Point mutations in a minibinder against gamma-glutamylcyclotransferase

The starting design was an 85-residue minibinder lying along exposed strands of a gamma-glutamylcyclotransferase from Rhizobiaceae. All structures and effects described here came from computation, and none was measured.

Target: MDLTQMMERCPGATLVGFGYLPDHVLCFPRRSKNRGCGVSSVEPKIGHDTWGIVWKLSEADLAALDKSEGYRRDRDPTANAYNRITVTINLNGRQLETETYVASPQEGSHLPNSAYLKHLRDGASHHGLPEAYQSFLAALPDDQSTL

Starting binder: MFDEEFYRALYEAIRRRRYLRRRRSGGRLYFIVRMEADGGRYLVAFPVPLDDDDDDDLSDEEEERALLEAVERFRSSDDRERFII

The predicted pose of the binder on its target:
């Protein structure tokens, strides 16, 4: 979720910094009909880190975000577009228990659009994220790639 | 949870006016603070609950007060709020 979208959905959210989720890799297991492209998630993968923006949210903002992500706690997780899970991330050397959304997978190949990848790449460069992560992002195919 | 060094660095940055005022889509005002604490670099963006018309007329003292109030709300909201990535 980009910065603007978070601020619109969660007007009381405080941005706290950039952190990473250890032993997870960025993936695109699902498609958004509204965007016509793959949407981001993470999946377990030892030795990989996935970087993101860390936010602090009220309970009201979190509830609104759950609704936006299609997460309901009172039903089978396979019925949700995204499921919210608790993970431990690293923020500037500190371990922090956080929430994150993991997409329910859909069959087929799903790729992000070029605008989304540009935002990720530009953000990683601007904020000086590790060279290995920037190289990983640079190698990702977009939905205009020929496979 | 953040420690005393984090908050000390945050208050010092604010006292020295080391923050930026930014308006985002939808007209909401944010204060952005960059600082270092515990060997790490932080970028913290606080939403400020001010009317759009009011923020154009703020004095430096009113801006600092609004930002300090936002920090106190952030600091006091520990167990009832969640971190998300």
């Amino acid at each position: 979720m980009d910065l603007t979208q978070m601020m619109e959905r969660c007007p009381g959210a405080t941005l706290v910094g950039f952190g990473y989720l250890p032993d997870h890799v960025l993936c695109f297991p699902r498609r958004s009909k509204n965007r016509g492209c793959g949407v981001s998630s993470v999946e377990p993968k030892i030795g990989h880190d996935t970087w993101g923006i860390v936010w602090k949210l009220s309970e009201a903002d979190l509830a609104a975000l759950d609704k936006s992500e299609g997460y309901r706690r009172d039903r089978d997780p396979t019925a949700n577009a995204y499921n919210r899970i608790t993970v431990t991330i690293n923020l500037n050397g500190r371990q922090l228990e956080t929430e994150t959304y993991v997409a329910s997978p859909q069959e087929g190949s799903h790729l992000p659009n070029s605008a989304y990848l540009k935002h990720l790449r530009d953000g990683a460069s601007h904020h000086g994220l590790p060279e290995a992560y920037q190289s990983f992002l640079a190698a990702l195919p977009d939905d205009q790639s020929t496979l | 949870m953040f420690d005393e060094e984090f908050y000390r660095a945050l208050y010092e940055a604010i006292r020295r006016r080391r923050y930026l005022r930014r308006r985002r889509s939808g007209g909401r005002l944010y204060f952005i603070v960059r600082m270092e604490a515990d060997g790490g670099r932080y970028l913290v963006a606080f939403p400020v609950p001010l009317d759009d018309d009011d923020d154009d007329d703020l004095s430096d003292e009113e801006e600092e007060r609004a930002l300090l109030e936002a920090v106190e709300r952030f600091r006091s909201s520990d167990d009832r709020e969640r971190f998300i990535i």

The binder's third strand formed backbone hydrogen bonds with target Leu15 and Gly17, and its C-terminal segment did likewise with Trp55, Leu57 and Glu99. Binder Arg24 and Tyr30 rested on target Met7, Phe74 covered Thr14, Val16 and Lys56, and the N-terminus lay near Leu91 and Arg94.

Introduced into the binder's third strand, Phe46Ala was predicted to be neutral for binding. Alanine still touched target Thr14, as the ring had, suggesting that the extra bulk added little. The starting design remained the template, the best design so far, on which each new mutant was built.

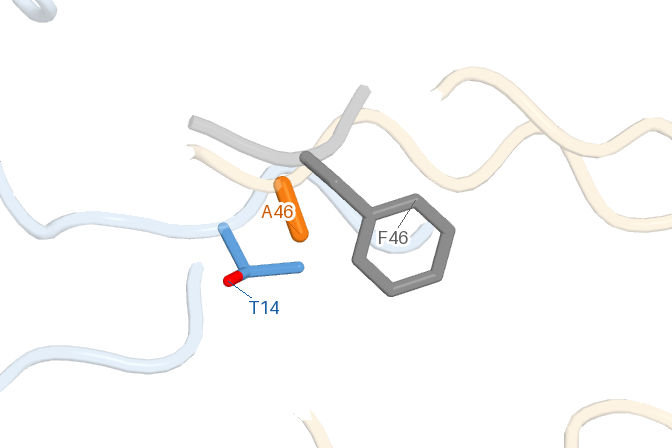
Phe46Ala beside target Thr14, with the old side chain gray, the new one orange and target residues blue. These views use one predicted model apiece and draw its polar contacts as dashes; the text follows the consensus of the predictions, so the two can differ.

For Met1Phe, the predicted result was a gain in binding. Methionine had only grazed target Arg94 and Leu96, whereas phenylalanine packed against Leu91, Arg94, Gln95 and Leu96 and made a backbone hydrogen bond to Arg94. Better seating of the N-terminus probably outweighed binder Phe2 losing touch with Leu91. This mutant became the template.

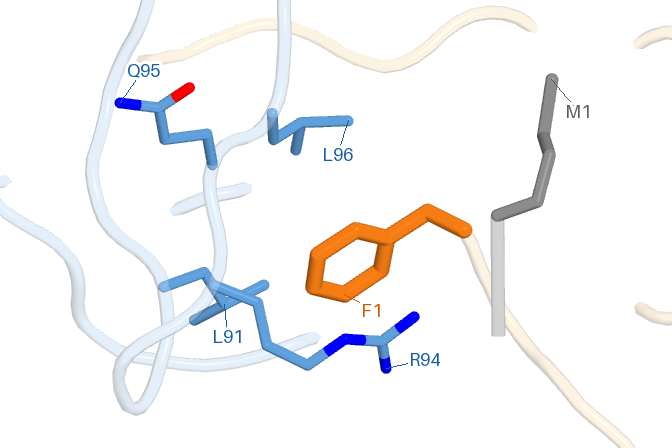
Met1Phe with target Leu91, Arg94, Gln95 and Leu96.

With Glu81Arg in the loop before the last strand, the binder's modelled grip stayed about the same. Both residues packed on target Leu96 and made a backbone hydrogen bond to Thr98. Arginine added packing on Lys56 and a backbone bond with Glu99, but putting a positive charge beside a lysine may have offset those gains.

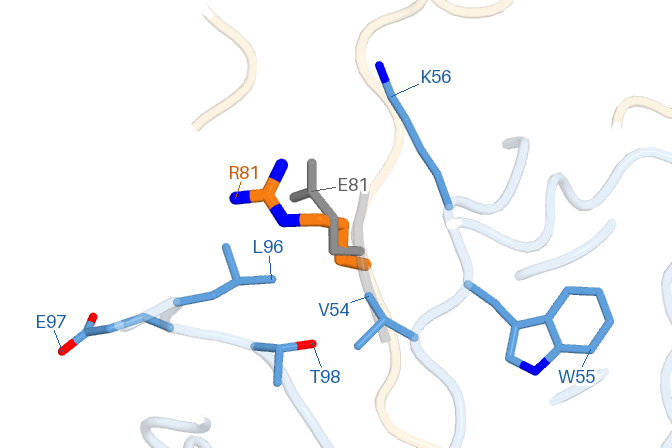
Glu81Arg near target Lys56, Leu96 and Thr98.

Ile85Val, at the C-terminus, seemed inconsequential for predicted binding. Valine kept isoleucine's contacts with target Val42 and Thr50, and added Leu26 and a backbone bond with the target's Met1. Either branched hydrophobe apparently suited this spot, and Ile85 stayed.

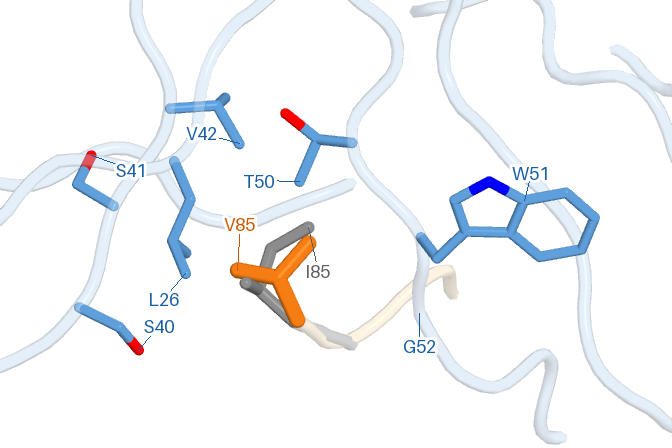
Ile85Val among target Leu26, Val42 and Thr50.

With Asp38Thr, computed affinity decreased. The aspartate, in a binder loop, had packed against target Arg94 and formed a salt bridge with it. Threonine, being uncharged, hardly reached the arginine, so the missing charge pair was the likely cost.

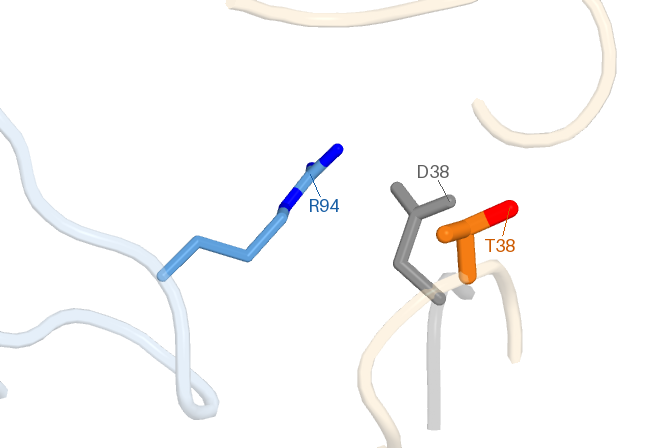
Asp38Thr beside target Arg94.

Leu43Phe was a predicted setback for binding. This third-strand leucine had only brushed target Leu15, Val16, Gly17 and His127. The ring packed on Leu15, Phe18 and His127, and its backbone bonded with Gly17. Elsewhere, however, binder Asp3 lost its salt bridge to Arg94 and Tyr42 left Leu91, so accommodating the ring may have disturbed the wider fit.

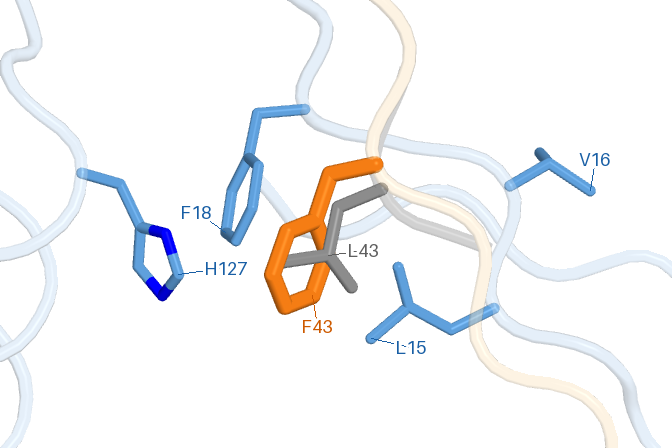
Leu43Phe with target Leu15, Val16, Phe18 and His127.

Phe83Asn, in the last strand, came out as a large loss in predicted binding. In the template the ring had settled into a different site from its starting one, a mostly hydrophobic pocket lined by target Gly19, Tyr20, Leu21, Trp51, Gly52, Ile89 and Thr100. Asparagine lay instead against Lys56, Leu96 and Thr98, hydrogen bonding to Lys56 and the Glu97 backbone. Those polar contacts were apparently a poor exchange for burying an aromatic ring.

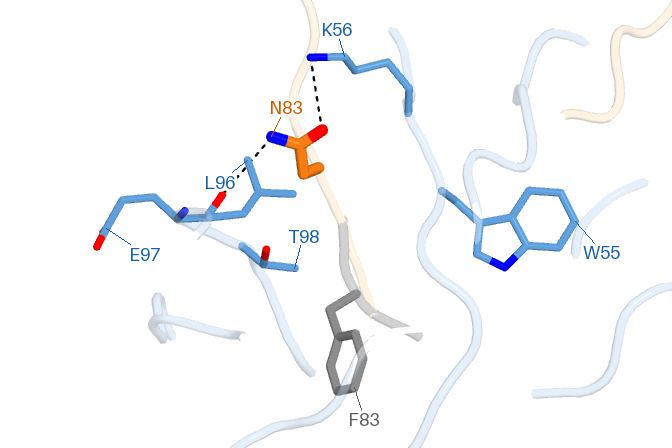
Phe83Asn near target Lys56, Leu96, Glu97 and Thr98, with the old binder laid onto the new pose.

Given Ala45Gly, the binder's hold was expected to loosen. The backbone hydrogen bond to target Leu15 survived, so the contacts offered no direct explanation. Glycine is flexible and a poor strand former, and it may have made this stretch costlier to hold in place.

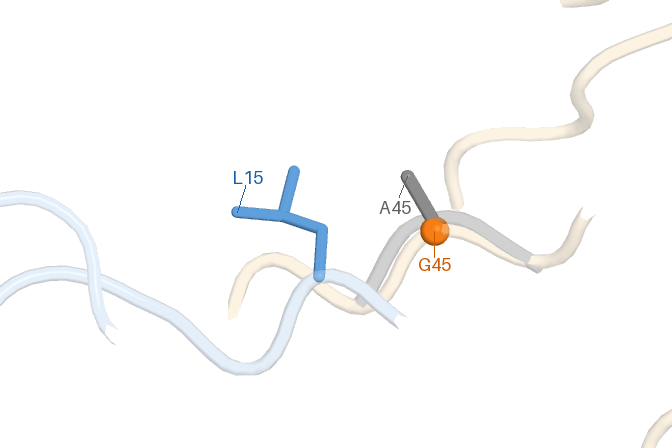
Ala45Gly opposite target Leu15.

Tyr30Ile, in the second strand, appeared unfavorable to modelled binding. Isoleucine still packed on target Met7, although binder Asp3 lost its salt bridge to Arg94. Methionine sits well against aromatic faces, and a smaller aliphatic group probably covered it less effectively.

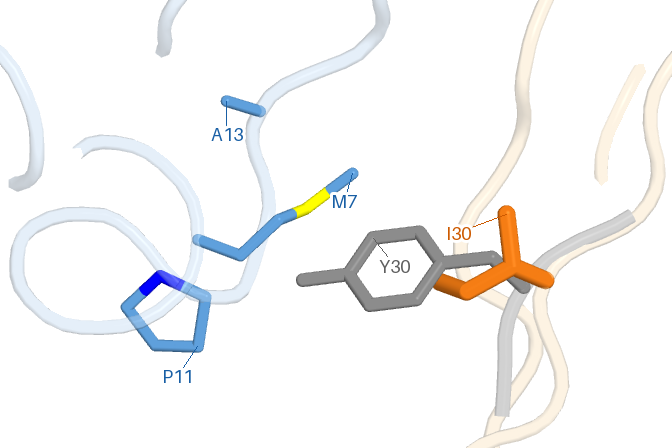
Tyr30Ile near target Met7, Pro11 and Ala13.

With Tyr30Ala, predicted affinity fell sharply. Alanine made no consistent contact with the target, giving up the tyrosine's packing on Met7, and both the Asp3 salt bridge and Tyr42's contact with target Leu91 disappeared. The order of tyrosine, isoleucine and alanine suggested that this position needed enough bulk to cover the methionine.

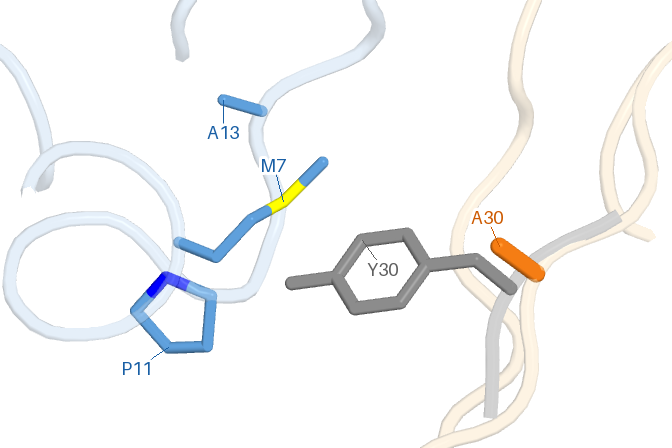
Tyr30Ala near target Met7, Pro11 and Ala13.

Introducing Phe74Gln into the third helix made little difference to predicted binding. Glutamine kept the packing on target Lys56 but gave up Thr14, Val16 and the backbone bond to Lys56. Binder Phe2 also reached that lysine and Glu81 formed a salt bridge with it, perhaps in compensation. The template kept Phe74.

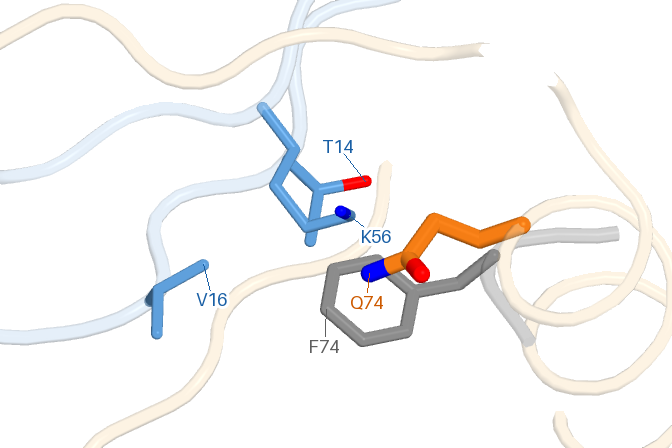
Phe74Gln with target Thr14, Val16 and Lys56.

Arg41Tyr, in the third strand, gave a loss in computed binding relative to the template. Both residues made the same backbone hydrogen bond to target Asn92 and nothing else changed at the interface, so the contacts left this result unexplained.

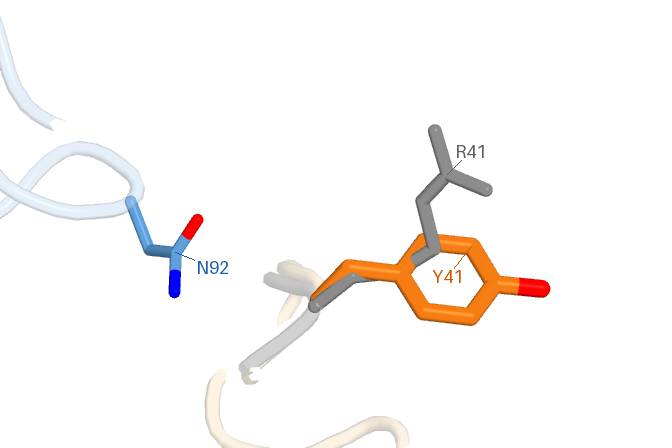
Arg41Tyr beside target Asn92.

With Val44Lys present, the modelled hold loosened drastically, and the binder could not be placed reliably. This third-strand valine had only lightly touched target Thr14, Leu15 and Val16. With no dependable structure the cause was uncertain, but a long, charged side chain may have been hard to bury where the strands met.

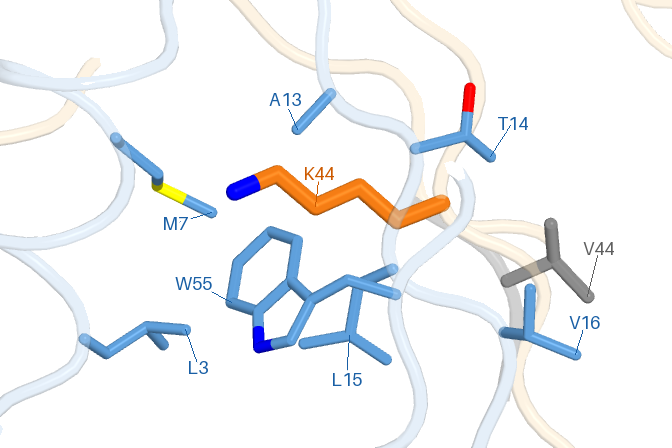
Val44Lys laid onto the earlier design's pose, near target Thr14, Leu15, Val16 and Trp55.

Phe74Val looked strongly unfavorable to predicted binding. Valine retained the backbone bond to target Lys56 but none of the ring's packing, while binder Phe46 lost Thr14 and Pro47 lost Ala13. Since glutamine had been tolerated, losing the ring could not be the whole reason. Valine's short reach and poor helix propensity may both have mattered.

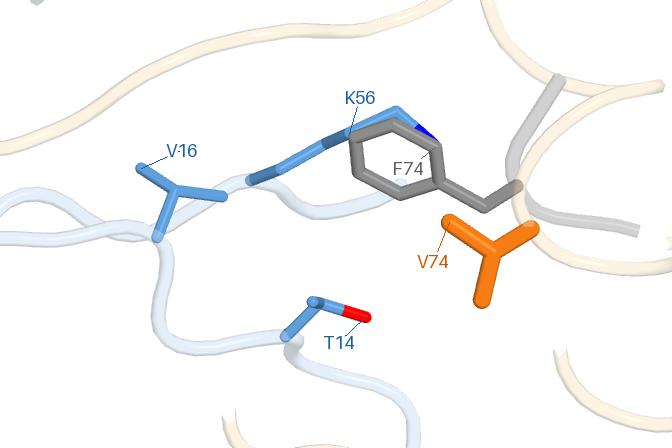
Phe74Val with target Thr14, Val16 and Lys56.

With Val44Gln, expected affinity dropped steeply, and no trustworthy binding arrangement emerged. Glutamine is neutral, so charge alone could not account for both results at this position. Valine's light contact with target Thr14, Leu15 and Val16 probably understated the value of a compact, nonpolar strand former, whether for the interface or for the binder's own fold.

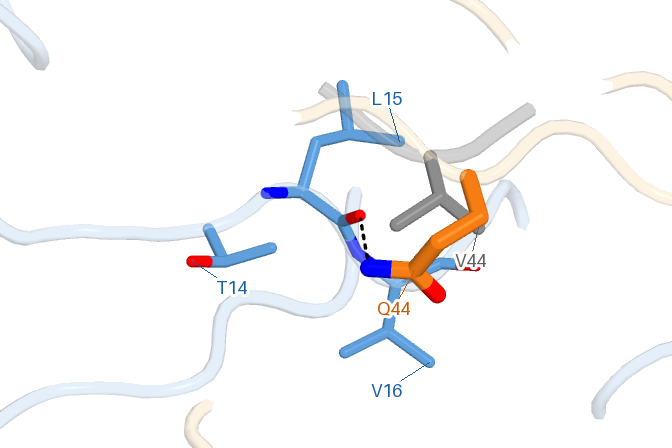
Val44Gln near target Thr14, Leu15 and Val16.

Introduced at the N-terminus, Phe1Val was a setback for computed binding. Valine kept the backbone bond to target Arg94 and the contact with Leu96, but lost the packing on Leu91, Arg94 and Gln95. Binder Phe2 returned to Leu91, yet the short side chain apparently offered too little in place of the ring.

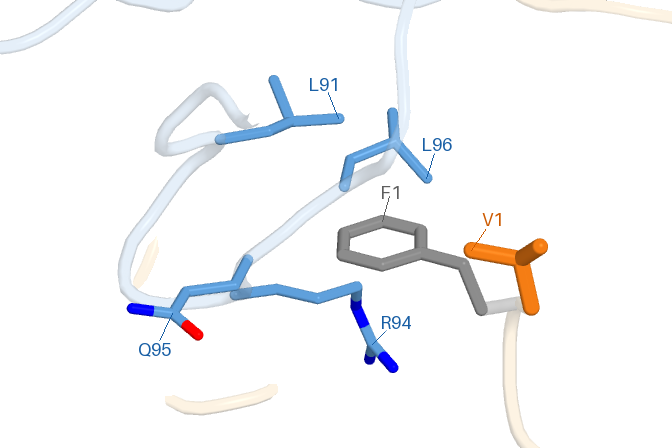
Phe1Val with target Leu91, Arg94, Gln95 and Leu96.

For Phe74Tyr, the predicted result was a large loss in binding. Tyrosine reproduced the phenylalanine's packing on target Thr14, Val16 and Lys56, along with the backbone bond, so the contacts did not explain it. The added hydroxyl may have been crowded or buried without a partner, which flexible glutamine could have avoided.

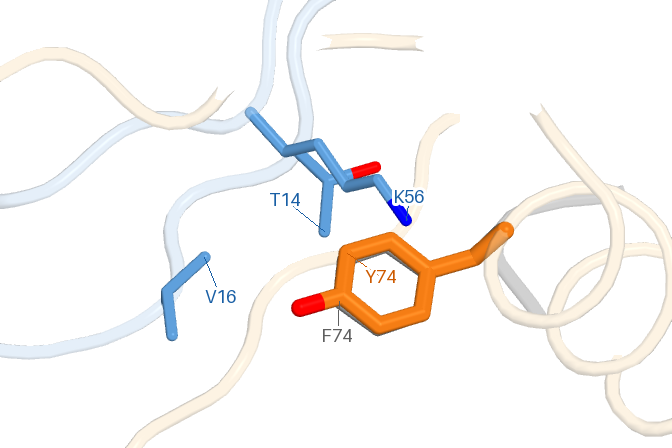
Phe74Tyr with target Thr14, Val16 and Lys56.

With Arg28Lys in the second strand, the binder's grip was predicted to weaken. Arginine had packed on target Pro11, which lysine only skimmed. The charge was unchanged, so the difference probably lay in arginine's longer reach and flat guanidinium group.

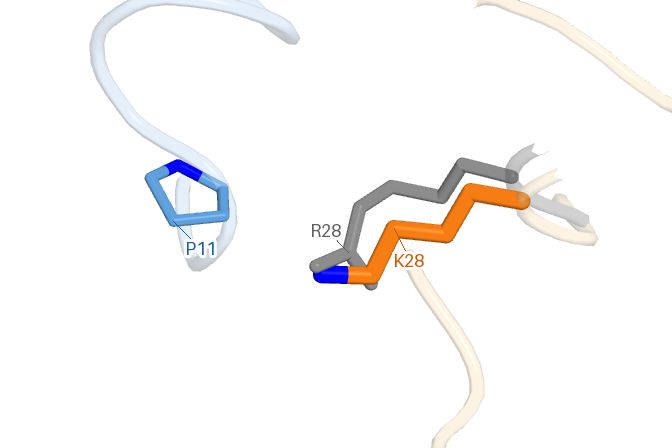
Arg28Lys beside target Pro11.

Phe1Gln appeared strongly favorable to modelled binding. Glutamine kept the backbone bond to target Arg94 and the packing on Leu96, and it both touched Glu97 and hydrogen bonded to its backbone. Binder Phe2 now packed on Leu91, Arg94 and Leu96, covering much of what the first ring had left, although Phe74 lost its backbone bond to Lys56 and Arg82 left Leu62. Phe2 had also reached Leu91 in the valine mutant, so the likelier advantage was glutamine's polar link to Glu97 together with Phe2's broader packing. This mutant became the template.

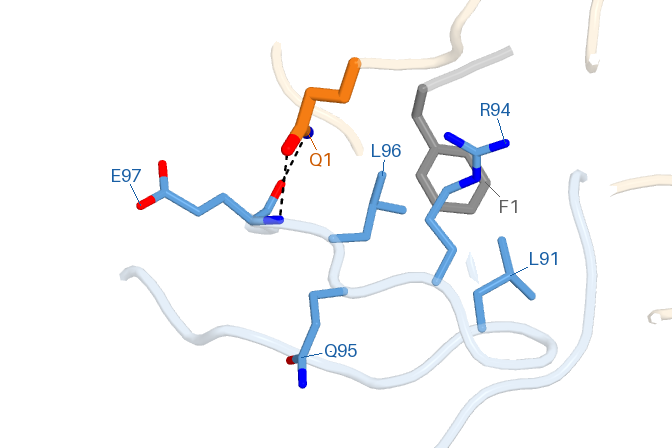
Phe1Gln with target Leu91, Arg94, Gln95, Leu96 and Glu97.

That was the best design overall. It differed from the start only by Met1Gln, and its predicted binding was far better, with a confidently modelled interface.

Final binder: QFDEEFYRALYEAIRRRRYLRRRRSGGRLYFIVRMEADGGRYLVAFPVPLDDDDDDDLSDEEEERALLEAVERFRSSDDRERFII

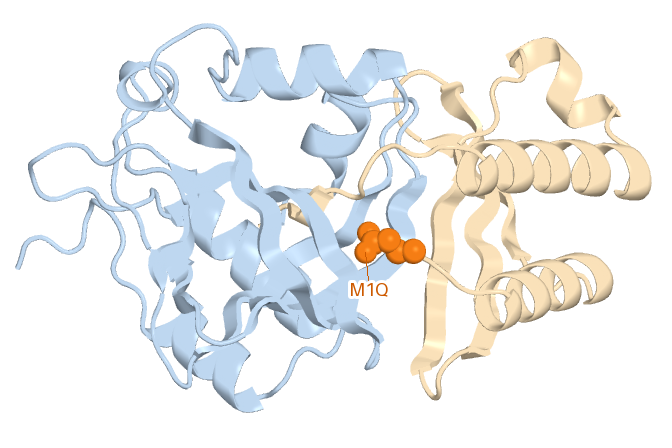
The whole final complex, with the target pale blue, the binder pale orange and the side chain that differs from the start as orange spheres.

Against this target, the predictions favored backbone pairing with its exposed strands, supported by a few well-matched side chains. On the binder, that meant an aromatic Phe83 in the pocket around target Leu21, Trp51 and Ile89, a broad Tyr30 over Met7, and a compact Val44 beside Val16. They also favored Gln1 reaching the target's Glu97 backbone with Phe2 on Leu91 and Leu96, an acidic Asp38 facing Arg94, and Arg28 on Pro11. Arg41, Leu43 and Ala45 were best left alone, and position 74 accepted phenylalanine or glutamine, while 46, 81 and 85 tolerated the replacements tried. The changes to avoid, by these predictions, were long polar residues at 44, a small polar one at 83, shrinking 30, valine or tyrosine at 74, and extra bulk at 43 or glycine at 45 in the pairing strand.